# Fitting a minibinder to the helical face of a Bro-N protein

The chemical problem at this site was how to cover a patch of hydrophobic side chains while also satisfying the polar groups around it. Phenylalanine, methionine and isoleucine project from the target's helices, bordered by charged residues and a stretch of loop. The target was a Bro-N domain-containing protein from Dysgonomonas alginatilytica, possibly just one domain of it, and the binder was a helical miniprotein of 93 residues.

Target sequence: MESGKLYIKEQENGKTEVIFEPVNNTVWLTKSQIATLLGCYTTTITNHVRAIFKSGVLRENEVSYCYHYTNGNSVDMYNFEMIMALTFRVHSRNSEIFRSWLIKRICSKQSLVMKQLTDERKISLN

Starting binder: SEDEEDEELKFEILNDLKALKTQLSSAKLAKKVIKILVEEFKEGNSEGVLEALKELLKYSPNKKIKKLLKKLIKKLEKVVKKQAKKKKKKKKN

A model of the two together, with the target as the first chain:
Amino acid sequence: MESGKLYIKEQENGKTEVIFEPVNNTVWLTKSQIATLLGCYTTTITNHVRAIFKSGVLRENEVSYCYHYTNGNSVDMYNFEMIMALTFRVHSRNSEIFRSWLIKRICSKQSLVMKQLTDERKISLN
Amino acid sequence: SEDEEDEELKFEILNDLKALKTQLSSAKLAKKVIKILVEEFKEGNSEGVLEALKELLKYSPNKKIKKLLKKLIKKLEKVVKKQAKKKKKKKKN
């Protein structure tokens, strides 16, 4: 299963950019990779994952899978939905950057949909 | 009473979040984010929800959604202010 890419890049001018290169409309990251993304300890991510599953907002079989290495070791992978839920629980500079990016992305998509609906109504009414 | 007003205000906030979700239903990502915000509000993270809604207001071009967001933000600010007051009272006692 291809994991895609999700990380925060610092540009030469000191500005930050979220790099999101999904595969099949998601990414798959380990807890350690999410901790790096959000700028927190892996134990913080572990605790929040547990709390999120306890709350029932996300179902484990829908947002995670266990990757098995040939040496018998394994690691849990988490998708974009879990990363979204985690960013609202982590308090860091990186999580603020990611939350802002996510909200801007929502507003960009909503604006496009409303433009299409408005144009159709103008044609219809005339 | 104050407890009745607080519970009525929380109920209104939950209903307004669900209405916002409906207005954004054509955007699958937005729907998922609003579901997360509902759970964060239920868990007591009113400040986190308020911050997210203010960001949404800042970037939303849709007049109808902005009106709903302004109404929702006003209600949430009351909840955050009451939480801050209770925290200060606890410290003094």

All structures and verdicts on binding here came from computation, and none from a laboratory measurement.

In the starting model, Leu29, Val33, Ile36 and Leu37 of the binder's helix 2 covered a patch that included the target's Met84, Phe88 and Ile106. Binder Lys32 and Glu40 formed salt bridges with target Glu81 and Arg89, respectively. From helix 3, Glu55 hydrogen-bonded to target Ser100, Leu56 lay against Ile103, and Tyr59 rested on Lys104 and Cys107. Each trial made one mutation in the working design, the best binder up to that point, and was judged against it.

## From helix 1 into helix 2

The first trial, Q23M, left the modelled interface about as it was. Gln23, in the binder's helix 1, had only grazed target Gln110, and methionine found no lasting partner. The position apparently contributed little with either side chain, and the starting binder remained the working design.

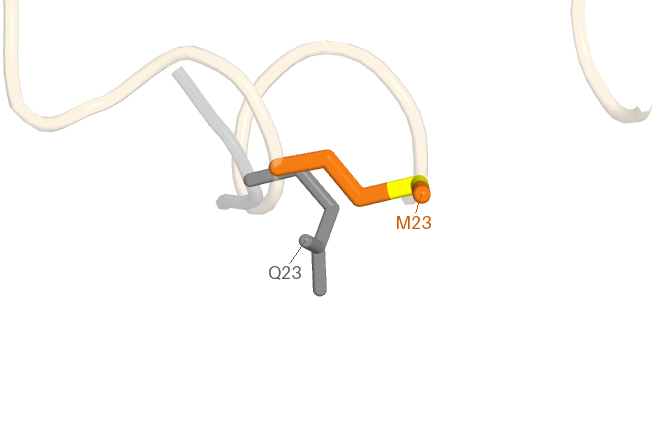
Q23M, with the old side chain in gray and the new one in orange; target residues, blue in these close-ups, are too distant to appear here. These views use one predicted model apiece and draw its polar contacts as dashes; some don't hold up in repeat predictions, and the text doesn't count them.

With A27N, the modelled interface improved greatly. Ala27, in the loop leading into helix 2, had just brushed target Gln110, whereas asparagine made a hydrogen bond to the backbone of target Ile106. Its short amide side chain can donate to a backbone carbonyl, which a methyl group cannot, and that bond probably helped fix the loop against the target helix. A27N became part of the working design.

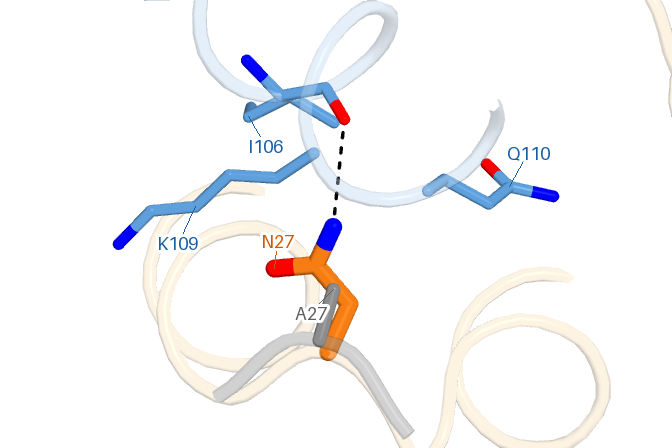
A27N beside target Ile106, Lys109 and Gln110.

A30V was predicted to bind far worse. Both alanine and valine, in helix 2, touched target Ile106, so the added bulk brought no new partner. Meanwhile binder Asn27 lost its backbone hydrogen bond, Leu29 left target Arg105, and Lys32 came away from Met84. Valine branches right next to the backbone, and it may have propped the helix away from the target. Alanine stayed.

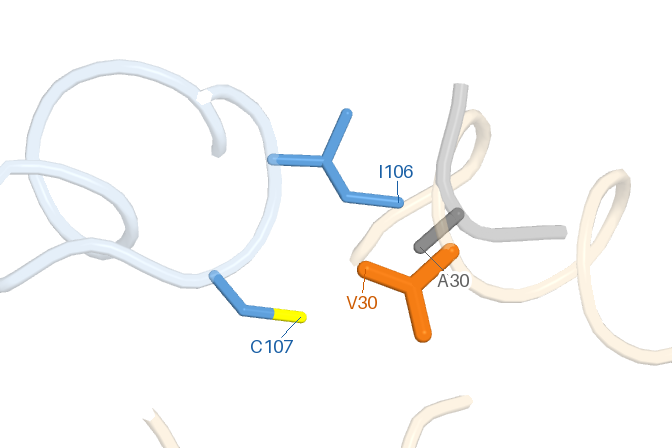
A30V with target Ile106 and Cys107.

## Helices 2 and 3 over the hydrophobic patch

L56F made no appreciable difference to predicted binding. Leu56, in helix 3, had contacted target Ile103, and the phenyl ring extended that contact to Ile106 and Cys107. A salt bridge also appeared between binder Glu51 and target Arg99. However, binder Leu29 lost Arg105 and Ala30 lost Ile106, so gains on one helix seem to have been offset on the other. The mutation was not adopted.

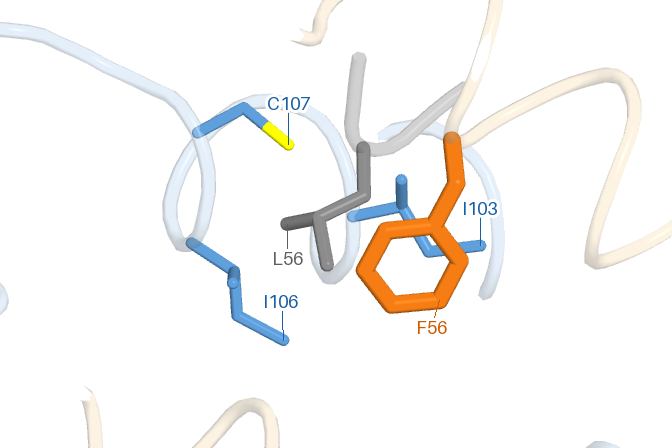
L56F with target Ile103, Ile106 and Cys107.

Under A52V, the modelled interface deteriorated. Ala52, also in helix 3, had lain at the very edge of contact with target Phe88 and Ile103, and valine settled against Phe88. That looks like a reasonable hydrophobic pairing, and the contacts do not explain the decline, although valine's modest helix propensity could have played a part. The working design kept alanine.

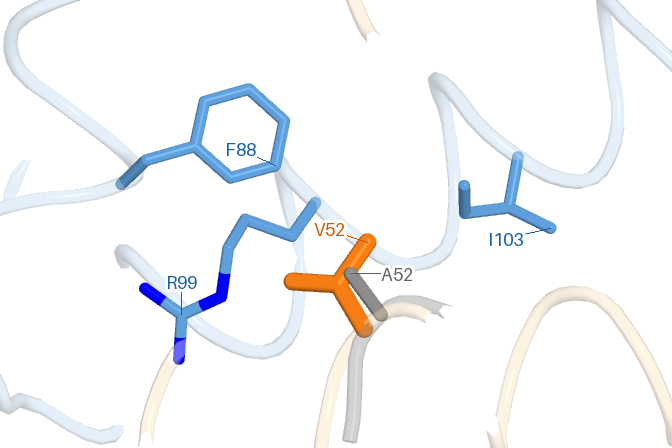
A52V near target Phe88, Arg99 and Ile103.

A30M was predicted to bind worse. Like alanine, methionine met target Ile106, but the binder now sat differently. Binder Val33 gave up Ile106 and picked up Met84, Glu39 reached Ser55, and Glu51 paired with Arg99. At the same time, Leu29 lost Arg105, and Lys35 lost a hydrogen bond to the backbone of target Val57. Together with the valine result, this suggested too little room at position 30 for a larger side chain, even a flexible one. Methionine was dropped.

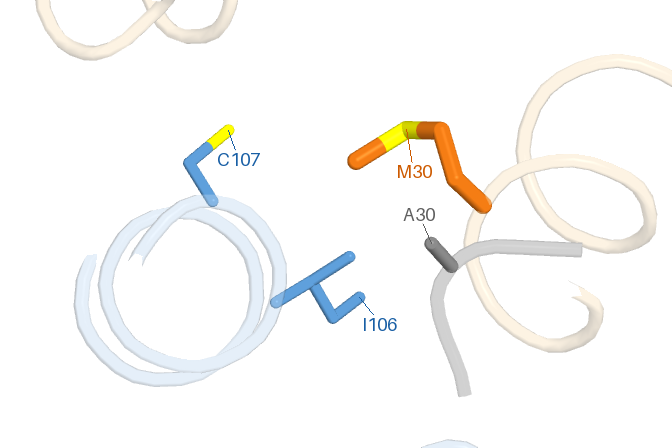
A30M against target Ile106 and Cys107.

The next trial, A52L, also lowered predicted binding. Leucine engaged target Phe88, Arg99 and Ile103, a broader footprint than alanine's. Because leucine is comfortable in a helix, helix propensity could not account for both this result and valine's. A branched side chain may simply have fitted the space awkwardly, and this one was set aside too.

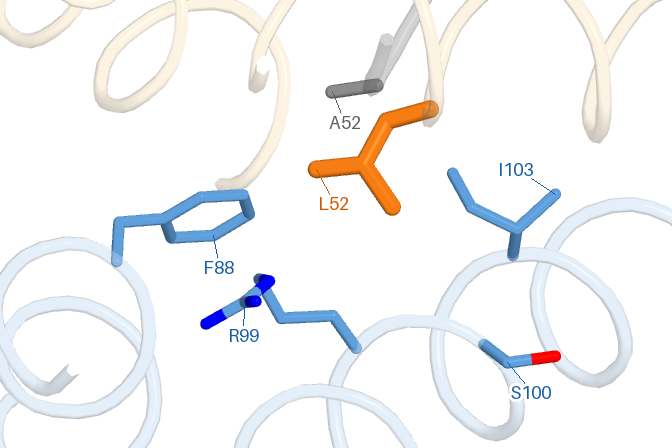
A52L among target Phe88, Arg99, Ser100 and Ile103.

With V33R, the modelled interface deteriorated sharply. Val33, in the middle of helix 2, had nestled against target Phe88 and Ile106. The arginine variant could not be placed reliably on the target, so its contacts are unknown. A long, charged side chain would be costly to bury among these nonpolar groups, which is the likely cause. Valine remained.

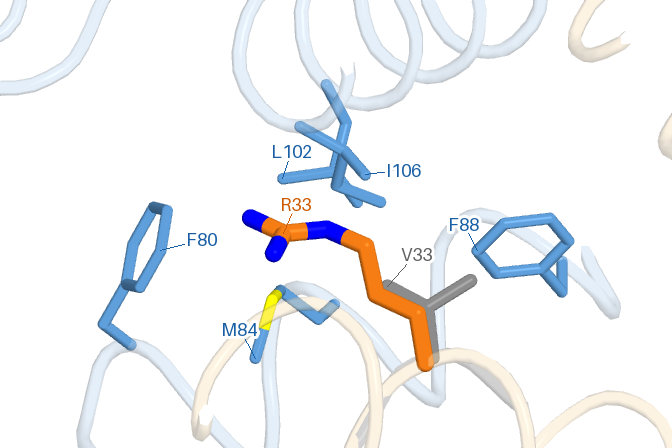
V33R laid onto the earlier design's pose, with target Phe80, Met84, Phe88, Leu102 and Ile106.

## Connecting loops and helix flanks

N62T was predicted to bind far worse. Neither asparagine nor threonine, in the loop after helix 3, kept any hold on the target, and the only contact change was that binder Ala52 now met target Phe88. That hardly explains such a large effect. Asparagine often supports turns and caps helices, so the cause might have lain in the binder's own shape. Asn62 was retained.

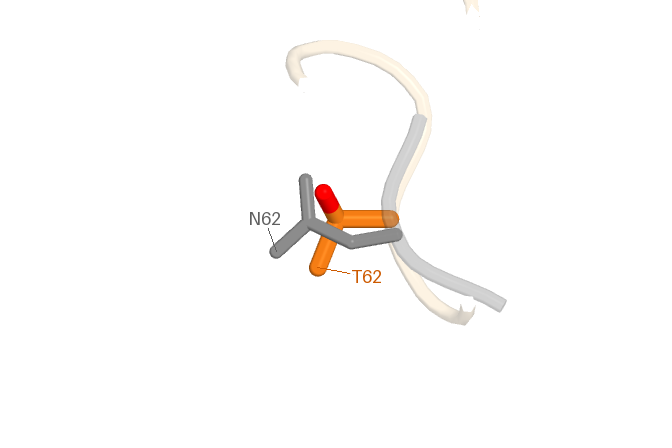
N62T, with the old binder laid onto the new pose and no target residue near enough to draw.

L56Y made the modelled interface worse. Where leucine had touched target Ile103, tyrosine reached Ile103, Ile106 and Cys107, just as phenylalanine had. The two rings differ only by a hydroxyl, and no hydrogen bond to the target appeared for it. An unsatisfied polar group in nonpolar surroundings may explain why tyrosine cost something while phenylalanine did not. Leucine stayed in place.

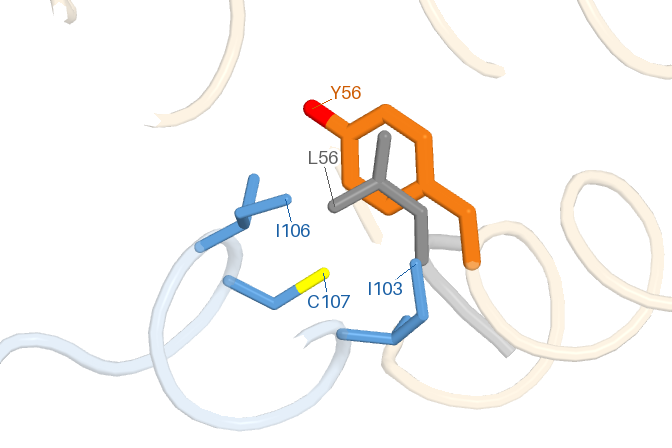
L56Y alongside target Ile103, Ile106 and Cys107.

Predicted binding also fell with K35L. Lys35, in helix 2, had lain along Val57 in the target's loop and hydrogen-bonded to its backbone. Leucine, shorter and without a side-chain donor, made only glancing contact there. Binder Ser26 gained a contact with target Gln116, but this apparently did not make up for the loss, and lysine was kept.

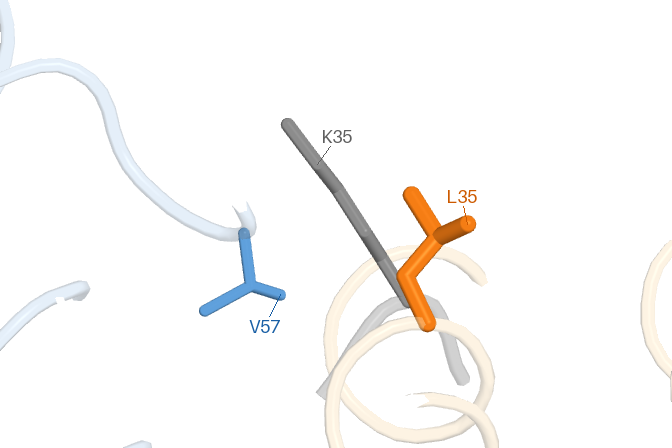
K35L next to target Val57.

The modelled interface deteriorated with L37I. Both isomers, in helix 2, rested against target Phe88, but with isoleucine, binder Lys35 no longer lay snugly along target Val57. Moving the branch closer to the backbone may have nudged this part of the helix, a reminder that equal size does not mean equal shape. The mutation was discarded.

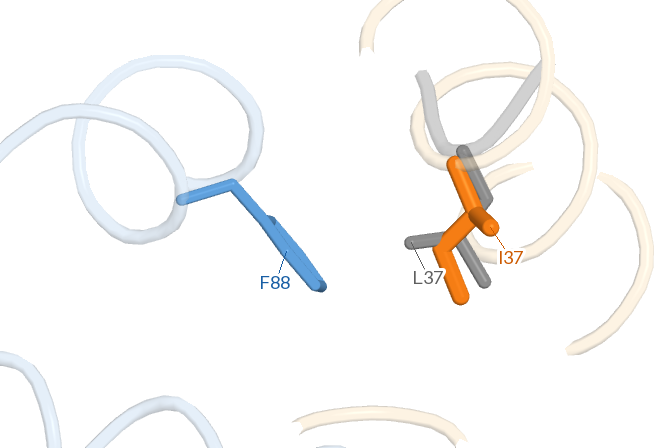
L37I facing target Phe88.

S26K was essentially neutral in the prediction. Neither serine nor lysine, in the loop before helix 2, engaged the target consistently. The added charge presumably stayed in solvent, even though it was next door to the hydrogen-bonding binder residue Asn27. The working design was unchanged.

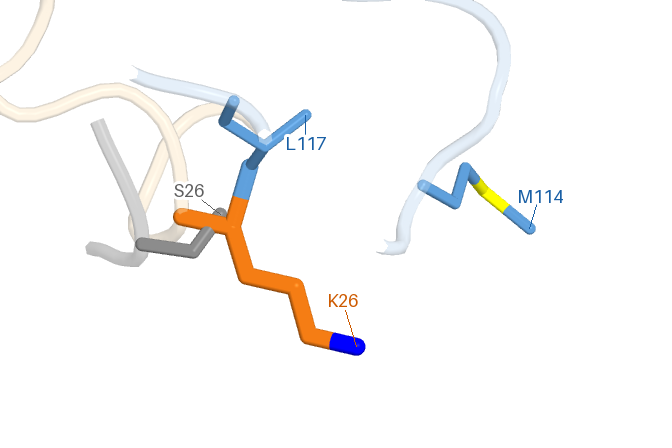
S26K in the vicinity of target Met114 and Leu117.

## Around Ile106, Cys107 and Phe88

A30G left predicted binding roughly unchanged. Removing the methyl group reduced the contact with target Ile106 to a faint one. Since valine and methionine had both been harmful here, staying small seemed to matter more than the contact itself. Glycine offered no advantage, so alanine remained.

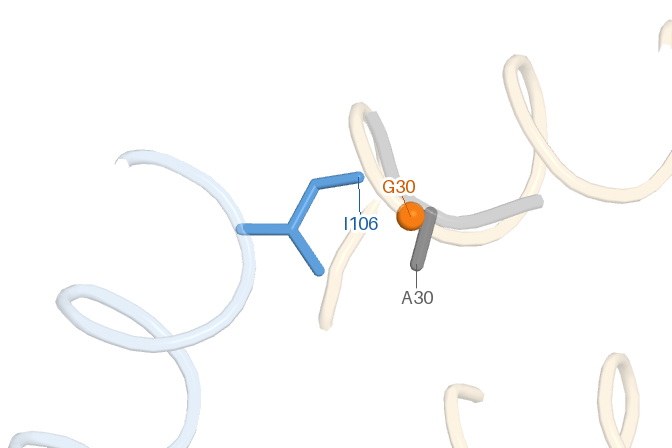
A30G opposite target Ile106.

With A52M, the modelled interface again held level. Methionine reached target Phe88, Arg99 and Ile103, as leucine had, while binder Lys35 loosened from Val57 and Glu55 from Ser100. Its unbranched chain may have adapted to the space more easily than valine or leucine. Still, none of these larger residues bettered alanine, which was kept.

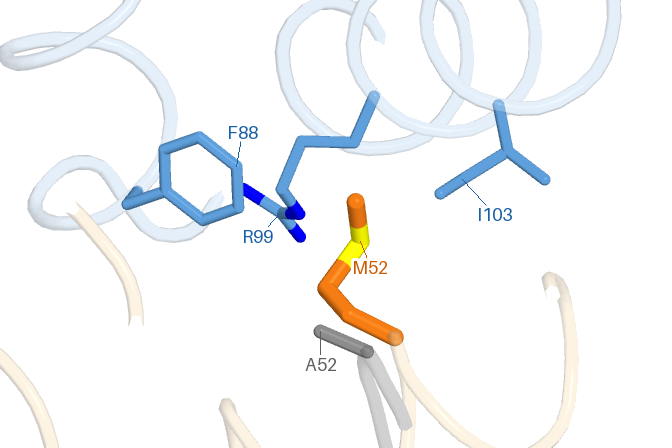
A52M with target Phe88, Arg99 and Ile103.

S60M was predicted to bind far better. Ser60, in the loop just after helix 3, had scarcely reached target Cys107, whereas methionine lay across both Cys107 and Gln110. Elsewhere, binder Asn27 added a hydrogen bond to Gln110, Leu29 met Lys109, and Glu39 met Ser55. The long, flexible, nonpolar side chain probably filled an open space and helped the neighbouring parts of the binder settle. S60M joined A27N in the working design.

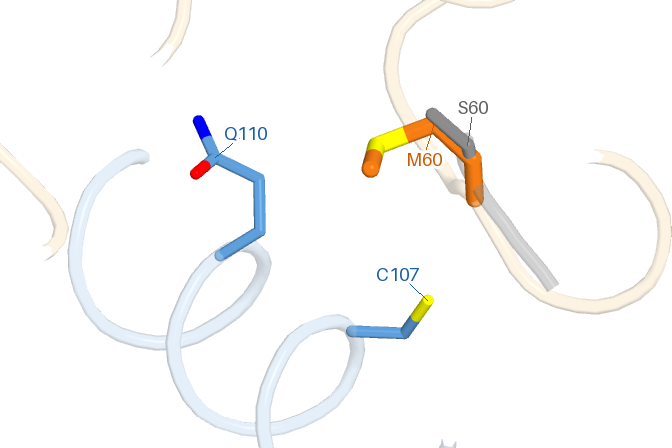
S60M with target Cys107 and Gln110.

N45Q worsened the modelled interface. Asn45, in the loop between helices 2 and 3, had only skimmed target Phe88, and glutamine made no persistent contact. Binder Lys35 lost both its hydrogen bond and its packing with target Val57, and Glu39 lost Ser55. The extra methylene may have altered the loop and, through it, the seating of helix 2. Asparagine stayed.

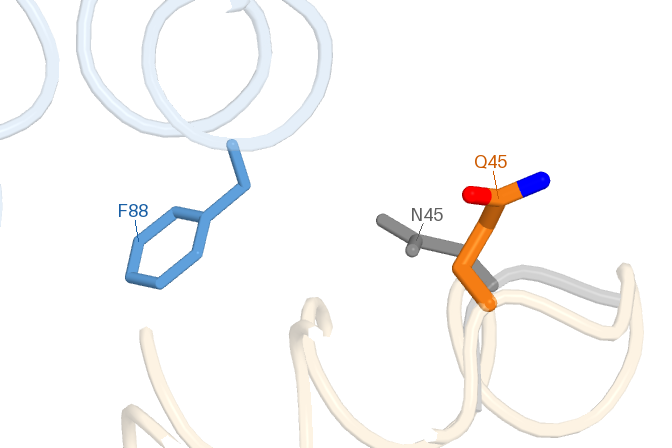
N45Q near target Phe88.

## What this target wants from a binder

The best design overall carried A27N+S60M. It was predicted to bind far better than the starting binder, and its interface was modelled with confidence.

Final binder: SEDEEDEELKFEILNDLKALKTQLSSNKLAKKVIKILVEEFKEGNSEGVLEALKELLKYMPNKKIKKLLKKLIKKLEKVVKKQAKKKKKKKKN

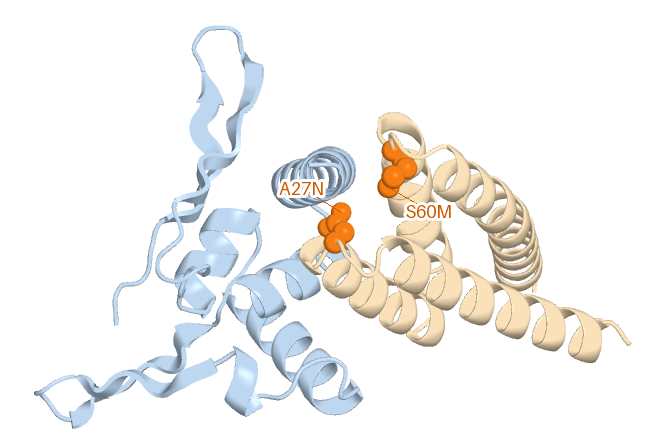
The whole final complex, with the target in pale blue, the binder in pale orange and the side chains that differ from the start as orange spheres.

The predictions favored a hydrophobic centre, with binder Leu29, Val33, Ile36 and Leu37 covering target Met84, Phe88 and Ile106, and with Leu56 and Tyr59 following the helix from Ile103 to Cys107. Around it they favored polar side chains with definite partners: Asn27 for the Ile106 backbone and Gln110, and Lys35 for the Val57 backbone. The salt bridges from binder Lys32 and Glu40 and the hydrogen bond from Glu55 persisted, though no mutation tested them. Added bulk paid off at binder position 60, where methionine could reach target Cys107 and Gln110.

On the binder, the predictions argued against anything larger than alanine at 30, a charged arginine at 33, leucine at 35, isoleucine at 37, branched side chains at 52 and tyrosine at 56. They also favored leaving the loop asparagines at 45 and 62 alone, despite their minimal contact with the target. Extra contacts were no guarantee of better predicted binding, and the mutations that helped added theirs from the binder's loops while leaving the hydrophobic centre in place.